The target is a thioesterase superfamily protein from Chlorobiales.

Target sequence: MRANIEHSKQMEQKVFSHTLRVKYADTDKMQFVYYGRYFEYFEAARNEMLREIGFEYKLLETLGVMLPVVAAHADYFSPAYYDDLLLIESRIQKLENVRLSISYELFEKGARKKLVQGYTTHAFINQNGRPTRPPKELLQKLESAR

Starting minibinder: GEPVRLRVGITFDPDDPDLNRFFELSGLPFPPFPDKPTIVELQVTDNGKTYKKKFELPPGVTPKGIKIKVEGDKASASLEKEAQ

Folding the sequences together gives this model.
């Protein structure tokens, strides 16, 4: 049976963008960004993604839901330097009962050269530190943004 | 209760000319329950070789300040001074 042309269509995946400028405080004496700082850049992009889908951090707190990181990964291809303008593109990669995975691609904005990529995996946890299902409204927004 | 587990994976491009790869973990928000120890499971891949290390951090200590250095065919990790 011949494969349907539909199987070759890319599903549209929403891409969330965040731009930031590298500060002196982000770099060492050799002017390149400390490798660990890229996780902070991912965090900034993640926060903006959550805001854009209408999901304020304060709303999570009032619902008693926390979203700590339980896994993180970064692939470093080329360094960023002081005063570079960076573009970070985030995507929701995986949404399970109690887990959310977000992928990141980080570019030097001018040339669109990819510098770093990675992902974070988060757990939905209630105030007692136990896994919890996300609220239905949040789950629907996250699914719509995949 | 059980310790909190944090997995961190790091991969360096084998063509990157930097012969000494050094970084500190930062920007990883910890779980909000600091009364438990944290097991940090590190996996570093450089030049096609993979190095694994575990740290147990006492309650209230974050992975900030874990210094990872990859040099030739070995990787090492040490705890730097506490985060402020």
């Amino acid at each position: 049976m011949r494969a349907n042309i539909e199987h070759s269509k890319q599903m549209e995946q929403k891409v969330f963008s965040h731009t930031l400028r590298v500060k002196y405080a982000d770099t060492d004496k050799m002017q390149f960004v400390y490798y660990g700082r890229y996780f902070e850049y991912f965090e900034a992009a993640r926060n903006e993604m959550l805001r854009e889908i209408g999901f304020e951090y304060k709303l999570l707190e009032t619902l008693g839901v926390m979203l700590p990181v339980v896994a993180a990964h970064a692939d470093y291809f080329s360094p960023a330097y002081y005063d570079d303008l960076l573009l970070i593109e985030s995507r929701i990669q995986k949404l399970e009962n109690v887990r959310l995975s977000i992928s990141y691609e980080l570019f030097e904005k001018g040339a669109r050269k990819k510098l770093v990529q990675g992902y974070t995996t988060h757990a939905f946890i209630n105030q007692n530190g136990r896994p919890t299902r996300p609220p239905k409204e949040l789950l629907q927004k996250l699914e719509s943004a995949r | 209760g059980e310790p909190v587990r944090l997995r961190v994976g790091i991969t360096f491009d084998p063509d990157d000319p930097d012969l000494n790869r050094f970084f500190e973990l930062s920007g990883l928000p910890f779980p909000p329950f600091p009364d438990k120890p944290t097991i940090v499971e590190l996996q570093v891949t450089d030049n096609g070789k993979t190095y694994k290390k575990k740290f147990e951090l006492p309650p209230g200590v974050t992975p900030k300040g874990i210094k990872i250095k990859v040099e030739g065919d070995k990787a090492s990790a040490s705890l730097e001074k506490e985060a402020q």

All structures and outcomes here are computed predictions, evaluated at the interface rather than measured.

Q: What follows from S26Q and F33N? In the starting binder's loops, Ser26 grazes target Gly36, Arg37, Phe39 and Glu40, while Phe33 rests on target Ile125 and Gly129.

A: The mutant ranks far lower, so the start remains the template, the best design so far. No reliable binding position emerges. Losing Phe33's hydrophobic ring may matter, but the swaps cannot be separated here.

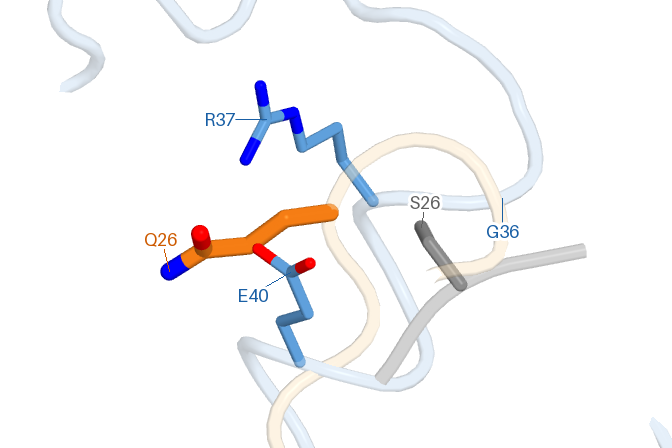
S26Q overlaid on the template's pose, with the old side chain gray, the new one orange and target Gly36, Arg37 and Glu40 blue. Dashes in these pictures mark polar contacts in a single prediction; some don't hold up in repeat predictions, and the text doesn't count them.

Q: How do F12Y, F22W and G27T fare? Binder Phe12 lies against target Tyr35 and Tyr76, Phe22 has no consistent partner, and Gly27 skims target Glu40 and Glu43.

A: They are strongly disfavored by the calculation and dropped. The docking is uncertain; each swap adds bulk, which may crowd the fold or interface.

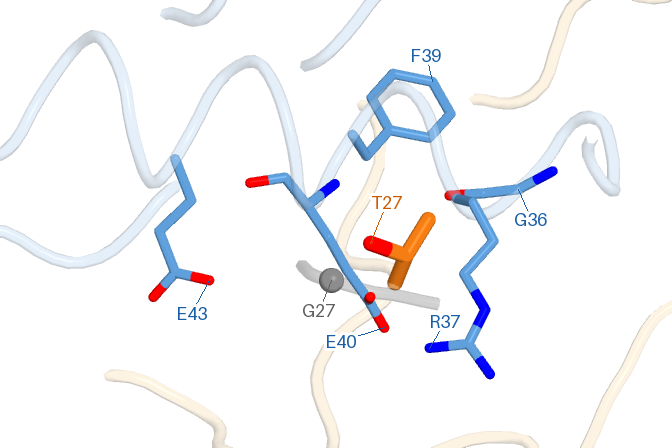
G27T overlaid on the template's pose, near target Phe39, Glu40 and Glu43.

Q: What about L6Y, G9K and F33R? In the binder's first strand, Leu6 meets target Val69 and Val70, and Gly9's backbone hydrogen-bonds to target Ala72, His73 and Ala74. Phe33 covers target Ile125.

A: This mutant is predicted to bind more weakly, and the template stands. Its contacts are unresolved, though charged arginine seems a poor partner for isoleucine.

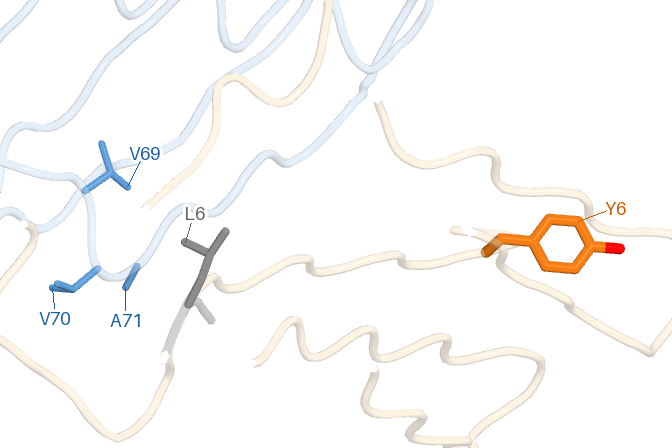
L6Y overlaid on the template's pose, beside target Val69, Val70 and Ala71.

Q: What do R7W and L25V do? Binder Arg7 pairs its backbone with target Val70 and Ala72 and touches target Ala71; loop residue Leu25 leans on target Phe39.

A: The pair is far inferior by the score and is discarded. The binder cannot be placed reliably. Shorter valine may fail to reach the target's ring, though tryptophan could also be responsible.

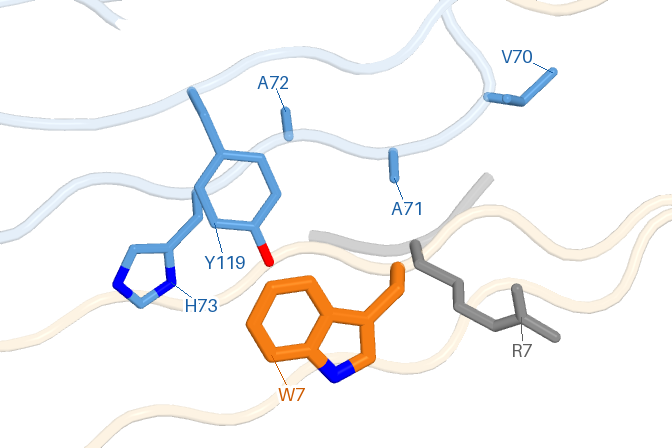
R7W with target Val70 through His73 and Tyr119.

Q: Where do I10Y, L25N and F30I rank? Binder Ile10 contacts target Tyr76, Leu25 contacts target Phe39, and Phe30 brushes target Pro68.

A: They rank far lower, leaving the template unchanged. No dependable complex is modelled. Polar asparagine plausibly suits target Phe39 less than leucine does.

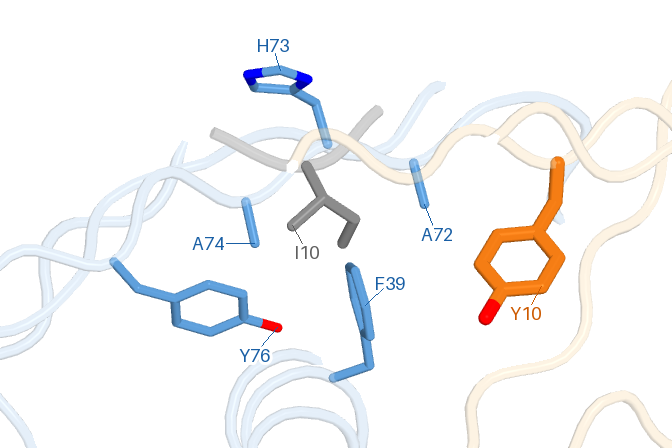
I10Y overlaid on the template's pose, near target Phe39, Ala74 and Tyr76.

Q: What happens with I10M, F23W and L28E? Binder Ile10, Phe23 and Leu28 sit against target Tyr76, Tyr35 and Phe39, respectively.

A: The swaps are predicted to diminish binding sharply and are not kept. The arrangement is uncertain, but burying glutamate's charge against a phenyl ring could be costly.

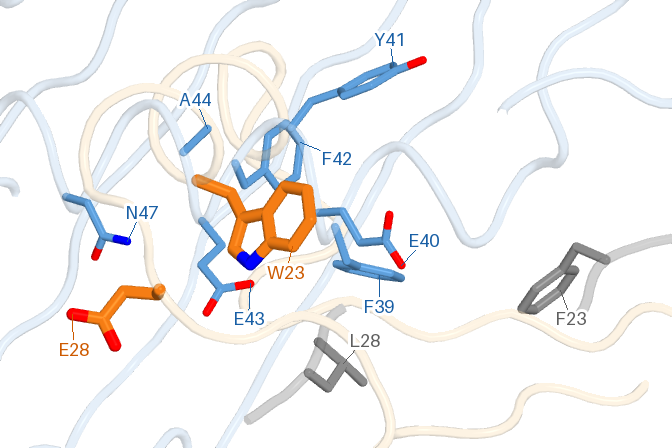
L28E and F23W overlaid on the template's pose, with target Phe39, Glu40 and Glu43.

Q: How do R5L, G9Y and L28F compare with the template? Binder Arg5 just reaches target Val70, Gly9 bonds along the target strand, and Leu28 meets target Phe39.

A: The mutant is inferior by the score, so the template holds. Without a trustworthy placement, crowding by the new rings is only a guess.

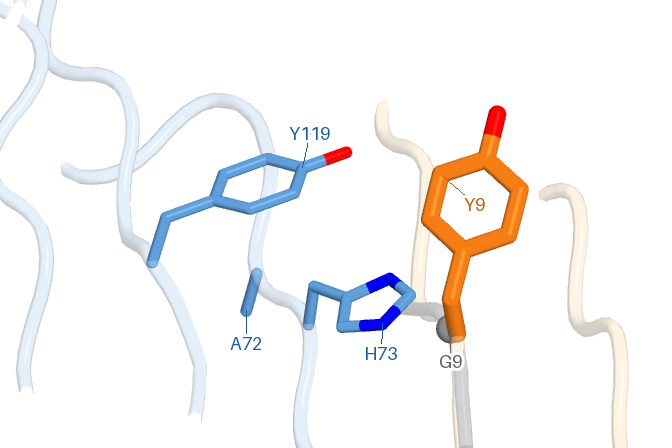
G9Y beside target Ala72, His73 and Tyr119.

Q: What comes of L6R, F22H and F23P? Binder Leu6 touches target Val69 and Val70. In the second strand, Phe22 lacks a steady contact and Phe23 meets target Tyr35.

A: This set is disfavored by the calculation and left behind. Its interface is undetermined. Proline lacks a backbone NH and may disturb the strand, while arginine brings charge toward nonpolar valines.

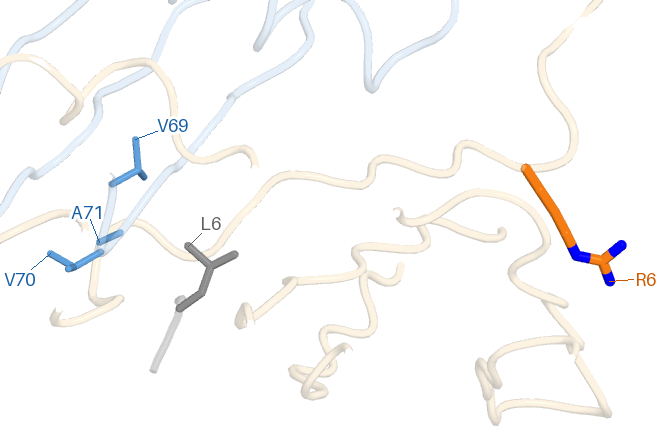
L6R overlaid on the template's pose, near target Val69, Val70 and Ala71.

Q: What about D13P, E24Q and P29N? Binder loop residue Asp13 pairs its backbone with target Tyr76 and touches target Phe77. Glu24 grazes target Gly36, and Pro29, in another loop, rests on target Val69.

A: Predicted to bind much more tightly, this mutant becomes the template. Pro13 nestles against target Tyr35, Tyr76 and Phe77, Asn29 hydrogen-bonds to target Glu43, and Gln24 stays marginal. Binder Asp16 gains a hydrogen bond to target Tyr35, while Thr11 loses one to target His73. Proline's ring probably suits the aromatic patch, and asparagine's amide the carboxylate, but neither effect is isolated.

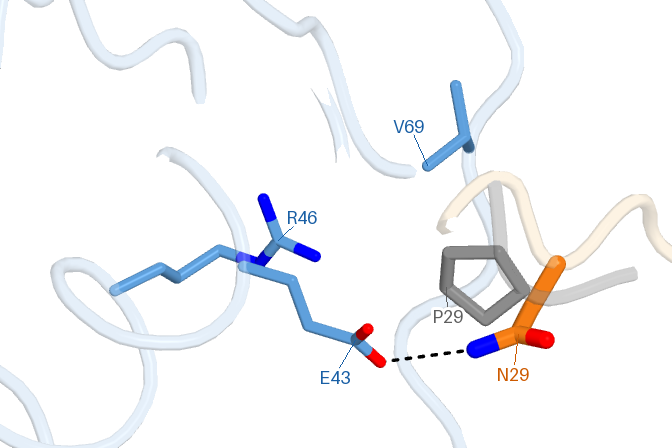
P29N with target Glu43, Arg46 and Val69.

Q: How do R7M, G9V and D16Y fare? Binder Arg7 and Gly9 pair with the target strand, and loop residue Asp16 hydrogen-bonds to target Tyr35.

A: They rank lower and are dropped. Strand pairing survives, and Tyr16 spreads over target Tyr35 and Tyr76 through Pro79. However, the hydrogen bonds from binder position 9 to target His73 and position 16 to target Tyr35 vanish, as does Pro13's contact with that tyrosine. The added packing apparently does not repay these losses.

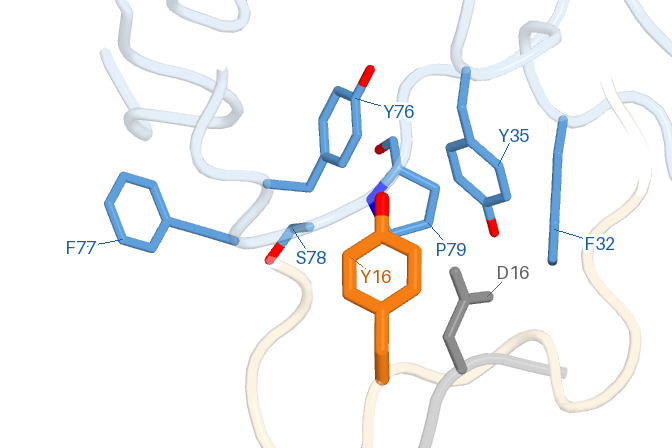
D16Y among target Tyr35, Tyr76, Phe77 and Pro79.

Q: What do R7E, P31E and F33K do? Binder Arg7 pairs with target Val70 and Ala72, Pro31 lies on target Pro68, and Phe33 on target Ile125.

A: Much weaker binding is predicted, and the template stays. No clear docking emerges. Two nonpolar loop contacts become charged, which probably mismatches their partners.

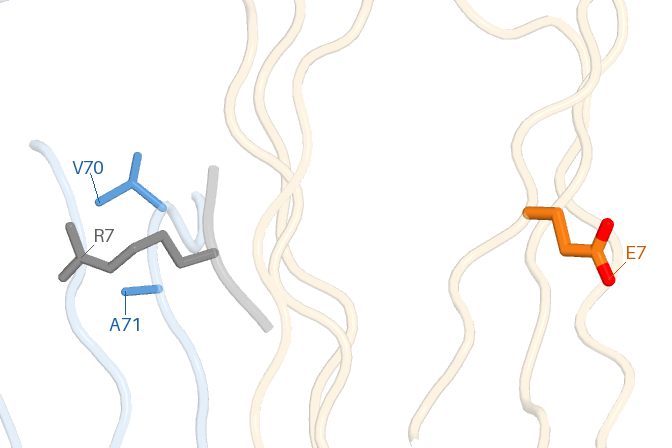
R7E overlaid on the template's pose, beside target Val70 and Ala71.

Q: Where do L6S, R7E and P13D lead? Binder Leu6 touches target Val70, Arg7 pairs with the target strand, and Pro13 occupies the aromatic patch.

A: Far inferior by the score, the mutant is set aside. Its placement is unreliable. Serine and aspartate may weaken packing at both ends of the strand; R7E again shares in a loss, but not alone.

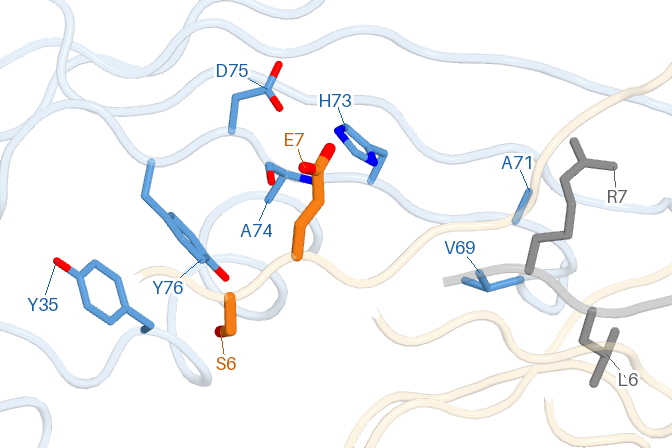
L6S and R7E overlaid on the template's pose, with target Val69, Ala71 and His73.

Q: What follows from V8N, F23V and S26E? Binder Val8 skims target Ala72, Phe23 covers target Tyr35 and Gly36, and Ser26 now hydrogen-bonds to target Glu40.

A: The calculation heavily disfavors them, and none is kept. Contacts cannot be assigned, but Glu26 could repel target Glu40, and the other swaps remove hydrophobic surface.

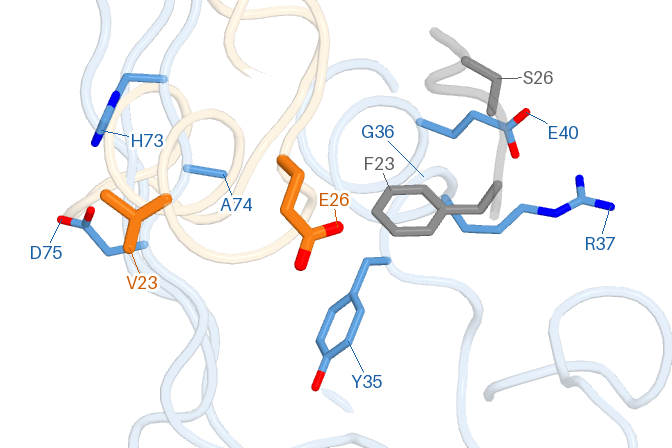
S26E and F23V overlaid on the template's pose, with target Tyr35, Gly36 and Glu40.

Q: What happens with I10R and F33N? Binder Ile10 presses on target Tyr76, and Phe33 on target Ile125.

A: The pair is predicted to diminish binding, so the template remains. Arg10 hydrogen-bonds to target Tyr35, while Asn33 only brushes target Gly129. The binder shifts: Arg5 replaces Arg7 in pairing with target Val70, and Glu2 forms a salt bridge with target Arg99. The two hydrophobic side chains may help hold the strands in register.

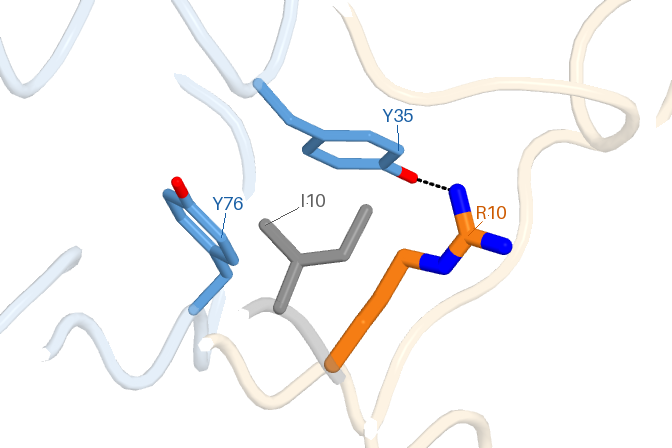
I10R near target Tyr35 and Tyr76, with the old binder overlaid on the new pose.

Q: How do V8F, S26Q and Q43E compare with the template? Binder Val8 lightly touches target Ala72, Ser26 bonds to target Glu40, and Gln43, in the third strand, has no stable partner.

A: The mutant ranks higher and becomes the template. Phe8 lies across target Val69, Ala71 and Ala72. Gln26 makes backbone hydrogen bonds with target Gly36 and Glu40 and touches target Arg37. Binder Glu43 remains unengaged, and Arg7 leaves target Ala71. Fuller packing may explain the gain. S26Q also appeared in the first mutant, which points to F33N there, although the backgrounds differ.

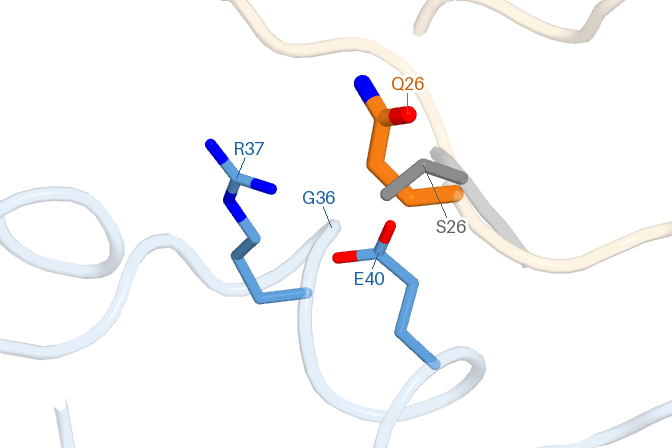
S26Q with target Gly36, Arg37 and Glu40.

Q: What comes of R7K and G65S? Binder Arg7 pairs with target Val70 and Ala72; Gly65, in the fifth strand, makes no lasting target contact.

A: They are favored by the calculation and carried forward. Lys7 keeps the same backbone bonds and Ser65 gains no partner, so the contacts do not explain the improvement.

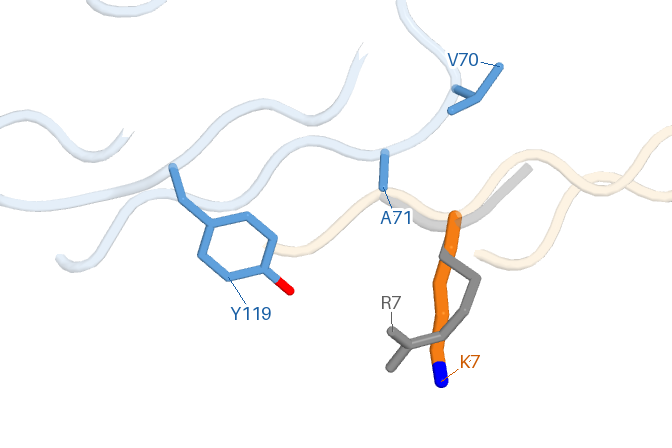
R7K beside target Val70, Ala71 and Tyr119.

The best design overall carries R7K, V8F, D13P, E24Q, S26Q, P29N, Q43E and G65S, and ranks far higher than the start.

Its sequence: GEPVRLKFGITFPPDDPDLNRFFQLQGLNFPPFPDKPTIVELEVTDNGKTYKKKFELPPGVTPKSIKIKVEGDKASASLEKEAQ

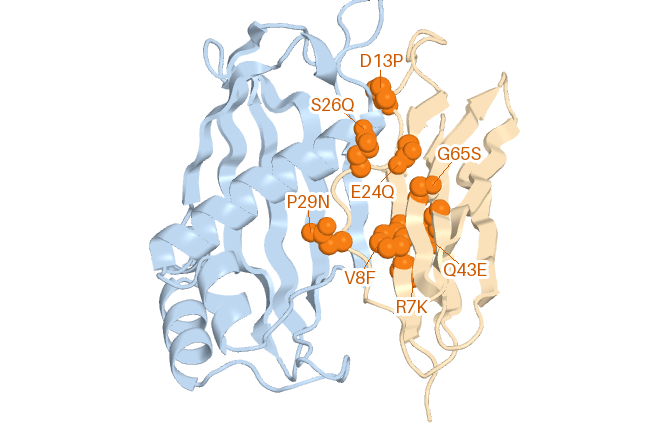
The final complex, with the target pale blue, the binder pale orange and side chains that differ from the start as orange spheres.

The predictions favor a binder strand whose positions 7, 9 and 11 pair backbone to backbone with target Val70, Ala72, Ala74 and Tyr76. The best version has lysine at 7, glycine at 9, and threonine at 11 hydrogen-bonding to target His73 and Asp75, interleaved with hydrophobic Leu6, Phe8 and Ile10.

Around that strand, they favor nonpolar cover: binder Phe12, Pro13 and Phe23 on target Tyr35, Leu25 and Leu28 on target Phe39, and Pro31 on target Pro68. Polar groups fit where they have partners: binder Asp16 with target Tyr35, Gln26 with target Arg37 and Glu40, and Asn29 with target Glu43.

The predictions disfavor charged or polar replacements at the hydrophobic positions, larger residues at 9, and glutamate at 7 or 26. Every mutant replacing binder Phe33 also ranks lower, although that residue is not among the final design's steady contacts. Since all swaps come in groups, each preference at a single position remains an inference.